The target is a NIPSNAP family protein from Oscillospiraceae.

Target sequence: MYELRIYHINPGKLDLVVQRFEQHTFHIFERLGIQVVDFWVDCSGDDTLYYIVKWADKAEMDEKWGLFVDDAEWKAAYADSEKDGETVHTIENHLMERLAGAPQNWA

Starting nanobody, numbered sequentially along the chain: DVQLVESGGGLVQAGGSLGLSCAASGTVSSNMKVGWYRQAPGKQREMVATSQPGLPPYYADSAKGRFTISRDNAKNTVYLQMNSLKPEDTAVYYCNYIRRRSRSDEDDYWGQGTQVTVSS

The predicted pose of the binder on its target:
Amino acid sequence: MYELRIYHINPGKLDLVVQRFEQHTFHIFERLGIQVVDFWVDCSGDDTLYYIVKWADKAEMDEKWGLFVDDAEWKAAYADSEKDGETVHTIENHLMERLAGAPQNWA
Amino acid sequence: DVQLVESGGGLVQAGGSLGLSCAASGTVSSNMKVGWYRQAPGKQREMVATSQPGLPPYYADSAKGRFTISRDNAKNTVYLQMNSLKPEDTAVYYCNYIRRRSRSDEDDYWGQGTQVTVSS
């Protein structure tokens, strides 16, 4: 099972969110065993971040997001990035399965 | 297709506490961003607190340490606990739900508001 996450970021805040991911979120995901396929930024100039997470099932997804939201390093990093205003306007997510018969291009 | 009803407003003395509720009905999901906003007479509506999945709650500076947003997805209800109330907190309080429909579209739902009056 895969989860597409789309961060619709407030104008001028993309670099703050990217910096938070680079300095904290990437290794927090690794520490918690949250398996990310990859991360992307929008090419069109929109302040938008995309990433895809691989989950065994919905129970793992719910457990691991719970651990992430409660993580002390995450909370401190979020408080710092948000000190001058909310950075992420909305988060969009979609639960997905690979198309039957699609070639496996990612491990 | 989403209706929001705020309750819990009223008159309270400065330093007091008040709990607001927002009951949502219709096509509501746990993925929606929720928030509390307020508008004092002659002022623009301002954000008080927001909550969305995957992030900690966010608070305006005027609310930090005094107000707490919480959410009960089983009841489709959002709460705002307001402590250490001040006369400047006097306003109509609105709850807000945002549904993202696509990358460029969102639906923005508002209740009718509940009056909070803090007397000195």

Effects on binding were judged by scoring the interfaces of predicted complexes, so neither structures nor outcomes were measured.

## Variant 1: T50R + R100N

This pair ranked far lower than the starting nanobody. T50 in CDR2 had hydrogen-bonded to target E86, while R100 in CDR3 lay against target H8 and E92 and bonded to T90. The variant could not be placed reliably, so neither swap can be singled out.

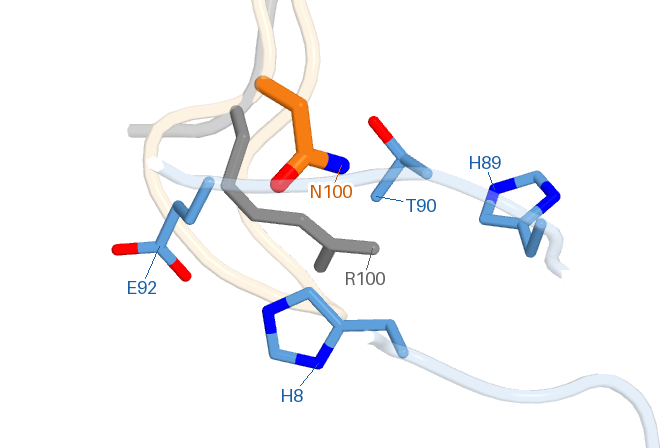
R100N near target H8, H89, T90 and E92, with the old side chain gray, the new one orange and target residues blue. The close-ups each come from a single predicted structure, whose polar contacts are dashed; the text goes by what most predictions agree on, which may be fewer bonds.

## Variant 2: P57N

P57N left the ranking essentially unchanged and was not kept. This CDR2 proline only grazed target Y78, and asparagine found no lasting partner.

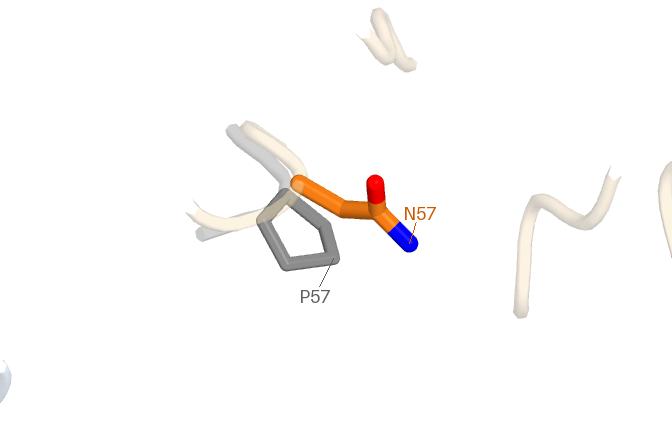
P57N, with no target residue near enough to draw.

## Variant 3: P56D

P56D ranked higher and became the working design. The CDR2 proline had rested on W74 and Y78 of a target helix. Aspartate gave up W74, kept the packing and backbone hydrogen bond with Y78, and formed a salt bridge with target K75, a plausible source of the gain. Binder R100 also added contacts with target H8 and T90.

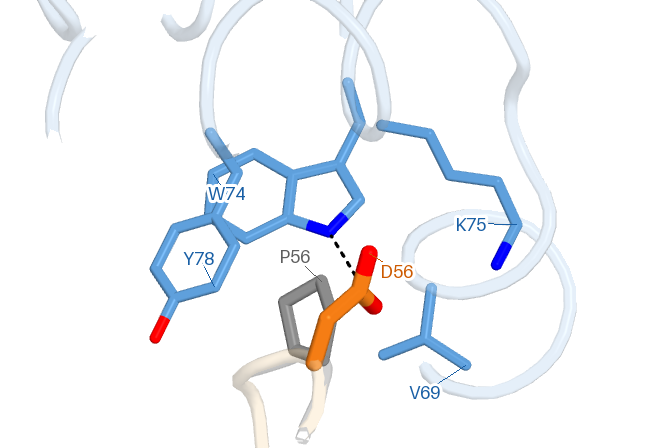
P56D beside target W74, K75 and Y78.

## Variant 4: R103N

R103N was expected to hurt binding. In the working design, this CDR3 arginine formed salt bridges with target D42 and D46 and a hydrogen bond with target Y50. Asparagine hydrogen-bonded to target H8 and D46, probably a poor exchange for charge pairing on an acidic patch.

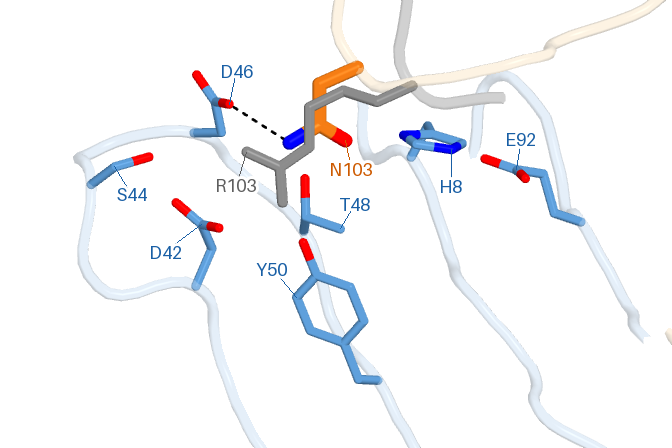
R103N near target H8, D42, D46 and Y50.

## Variant 5: G54V + D56P

Together, these swaps ranked higher and were carried forward. G54 in CDR2 had hardly reached the target, whereas valine packed against its R5, W65 and F68. The restored P56 traded the salt bridge to target K75 for contact with W74. Only V54 now differed from the start, so giving that position a side chain was the likely benefit.

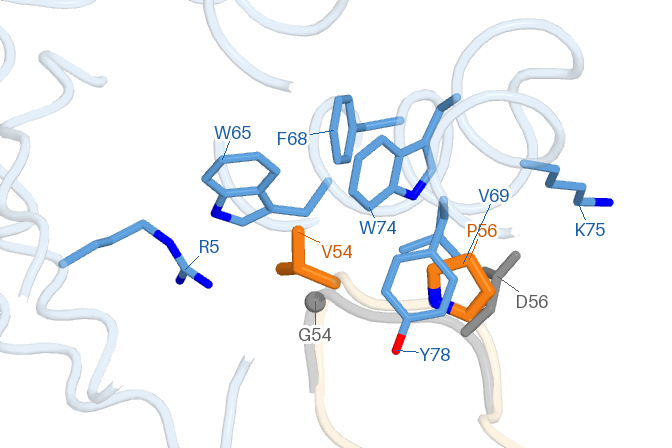
G54V + D56P among target R5, W65, F68, W74, K75 and Y78.

## Variant 6: L55F

L55F was expected to help and joined the working design. The CDR2 leucine sat against target W74, Y78, V88 and I91. Phenylalanine kept those neighbors and also reached target Y7. Its larger ring seemed to fill this hydrophobic pocket better, although binder Q52 and Y58 lost hydrogen bonds to the target backbone at H89 and E86, respectively.

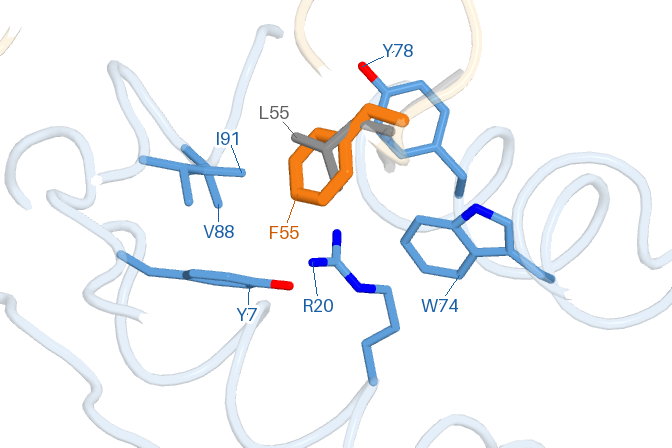
L55F amid target Y7, W74, Y78, V88 and I91.

## Variant 7: N31S + P53I + V54N + I98R

This combination ranked higher, and all four swaps were kept. In CDR2, I53 packed against target I91, which proline had only brushed. N54 gave up valine's contact with target F68 but stayed against W65 and hydrogen-bonded to R5. In CDR3, the longer R98 lay across target H89 and T90, which isoleucine had scarcely reached. S31 in CDR1 lost asparagine's hydrogen bond to target N93.

Binder Q52 also regained its bond to the target's H89 backbone. A closer fit along this target strand may explain the gain, but the variant alone could not apportion credit.

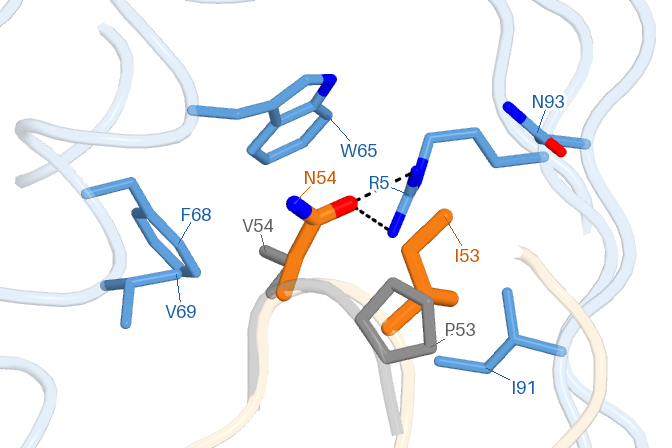
V54N + P53I near target R5, W65, F68 and I91.

## Variant 8: R101P

With R101P, the design ranked lower. The CDR3 arginine had made little contact, and proline actually packed against target H8 and H89. However, the binder's neighboring R100 lost its hydrogen bonds to both, suggesting that proline's constrained backbone reshaped the loop.

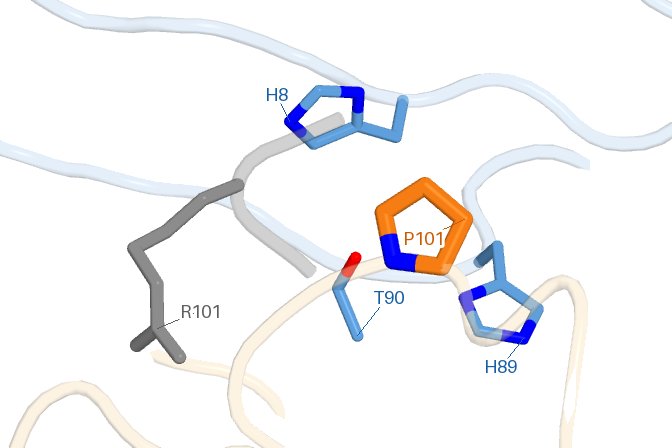
R101P near target H8, H89 and T90, with the old binder overlaid on the new pose.

## Variant 9: V28I + S31D + P56Y + E106V

These swaps were expected to hurt considerably. In CDR1, position 28 stayed out of contact and D31 gained a hydrogen bond to the target's N93 backbone. Y56 leaned on target K75 and Y78, leaving W74, while V106 in CDR3 lost glutamate's hydrogen bond and packing with target H89. Either loss could have mattered, as could the bonds dropped by binder Q52 and R100.

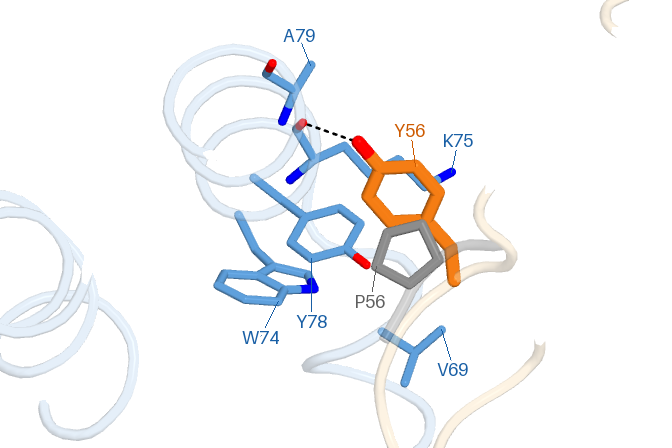
P56Y beside target W74, K75 and Y78.

## Variant 10: R101T + R103H

The two CDR3 swaps ranked lower than the working design. T101 lost even arginine's marginal contact. H103 still met target D46, but a hydrogen bond replaced the salt bridge, again suggesting a preference for positive charge. Binder R100 also lost its bonds to target H8 and H89, so the cause may have been shared.

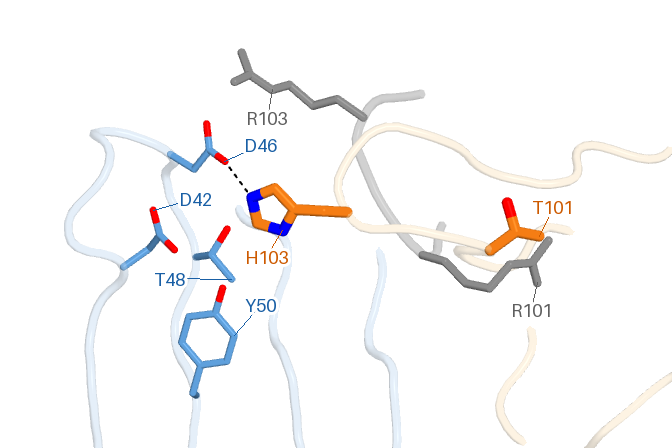
R103H + R101T near target D42, D46 and Y50, with the old binder overlaid on the new pose.

## Variant 11: Q52W

Q52W ranked far lower. This CDR2 glutamine had hydrogen-bonded to the target backbone at V88, H89 and I91. With tryptophan, no dependable binding arrangement emerged. Presumably the bulky ring could neither fit nor reproduce an amide's paired donor and acceptor.

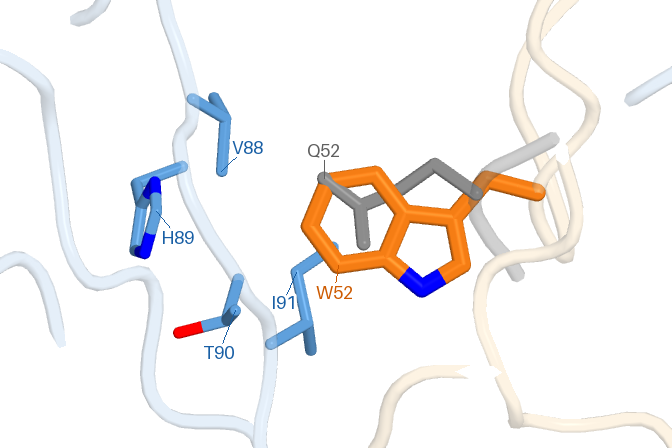
Q52W beside target V88, H89, T90 and I91.

## Variant 12: Q52I + P56F + R101N + R103Y

This set was expected to hurt badly. I52 packed against target V88 and I91 but could not make glutamine's hydrogen bonds. F56 shifted from target W74 toward K75, N101 made no stable contact, and Y103 lost the salt bridge to target D46. The losses at binder positions 52 and 103 echoed earlier variants, though neither was isolated here.

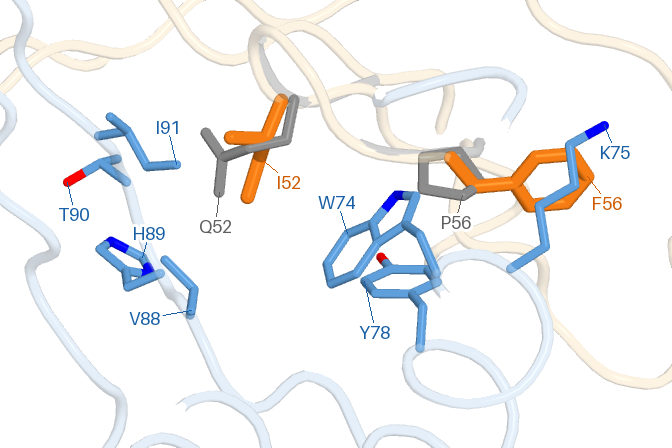
Q52I + P56F near target W74, K75, Y78, V88 and I91.

## Variant 13: K33I + N54H + P56V + Y58R

The variant carrying these swaps ranked far lower. K33 in CDR1 had formed a salt bridge with target E86 and bonded to the H89 backbone, while Y58 in CDR2 covered target Y78, E82, G85 and E86. Binder N54 and P56 had been interface residues too. The new complex was too uncertain to reveal which replacement mattered.

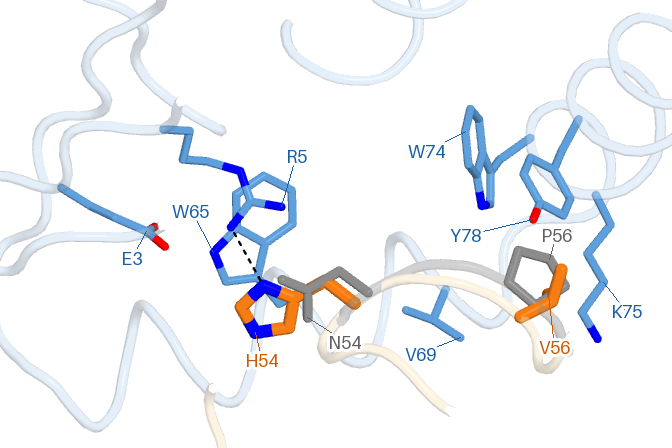
N54H + P56V near target R5, W65, W74 and Y78.

## Variant 14: Q52E

Q52E was expected to hurt. Glutamate kept the packing against target T90 and I91 and the bond to I91's backbone, but lost those to V88 and H89. It has nearly glutamine's shape yet cannot donate hydrogen bonds when charged, which suggests that this site needs the amide's donor.

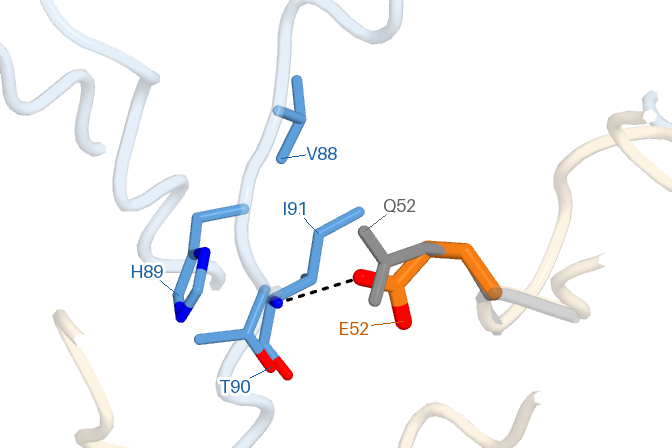
Q52E alongside target V88, H89, T90 and I91.

## Variant 15: S31I + R99N

S31I + R99N ranked far lower. Neither position, in CDR1 and CDR3 respectively, had much contact before or after, so their own contacts do not explain the drop. The effect may have been indirect, since binder Q52 lost its bonds to the target backbone at V88 and I91.

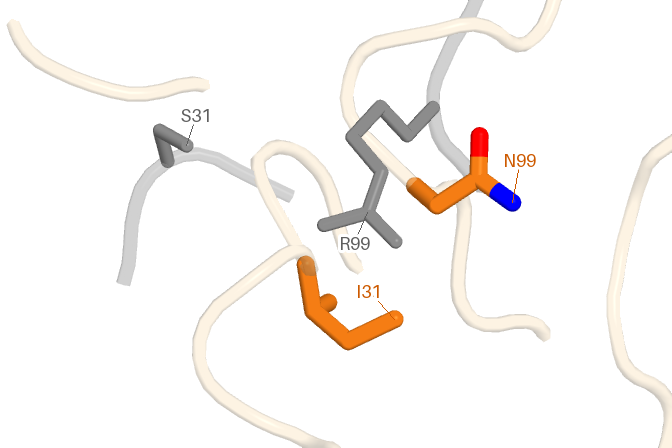
S31I + R99N, with the old binder overlaid on the new pose and no target residue near enough to draw.

## Variant 16: I53P

Restoring the original proline with I53P ranked far lower. Packing against target I91 faded to a light touch, and binder Q52 lost its bond to target H89 and its contact with T90. This isolated one swap from variant 7 and showed that I53 mattered in this background, probably through both its own packing and the positioning of Q52.

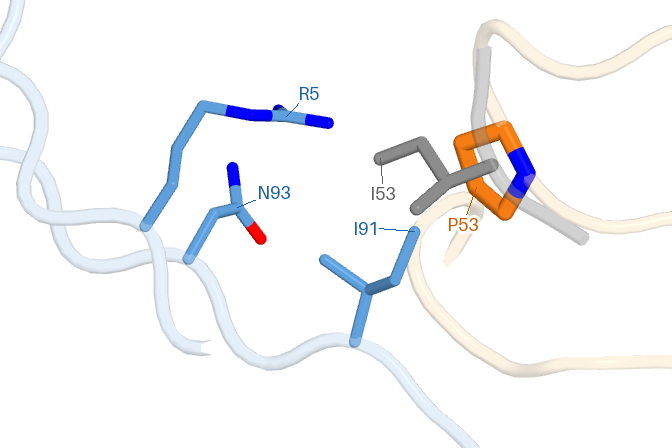
I53P near target R5, I91 and N93.

## The best design and what the target favors

Variant 7 was the best overall and ranked far higher than the start, with a confidently predicted interface. It carried N31S + P53I + G54N + L55F + I98R.

Final sequence: DVQLVESGGGLVQAGGSLGLSCAASGTVSSSMKVGWYRQAPGKQREMVATSQINFPPYYADSAKGRFTISRDNAKNTVYLQMNSLKPEDTAVYYCNYRRRRSRSDEDDYWGQGTQVTVSS

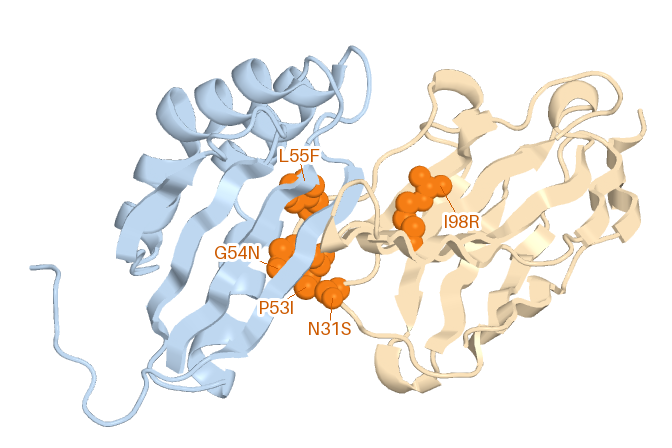
The final complex, with the target pale blue, the binder pale orange and side chains that differ from the start as orange spheres.

The predictions favor a binder whose CDR2 grips the target's V88 to I91 segment and the adjacent aromatic pocket. That means glutamine at 52 for bonds to the target backbone, isoleucine at 53 against target I91, and phenylalanine at 55 in the pocket. Position 54 suits a modest side chain reaching target R5 and W65, such as valine or asparagine. Binder P56 and Y58 cover the helix around target Y78, though aspartate at 56 was also favorable in the starting background.

Around this core, the favored design keeps binder K33 and T50 on target E86, and binder R98, R100 and E106 around target H89. Its positively charged R103 pairs with target D46.

The predictions argue against replacing binder Q52, removing the charge at 103, or putting proline at 53 or 101. Aromatic residues at 56 appeared only in combinations that ranked far lower, so the case against them is less direct. Even peripheral swaps deserve a check that binder Q52 and R100 keep their hydrogen bonds.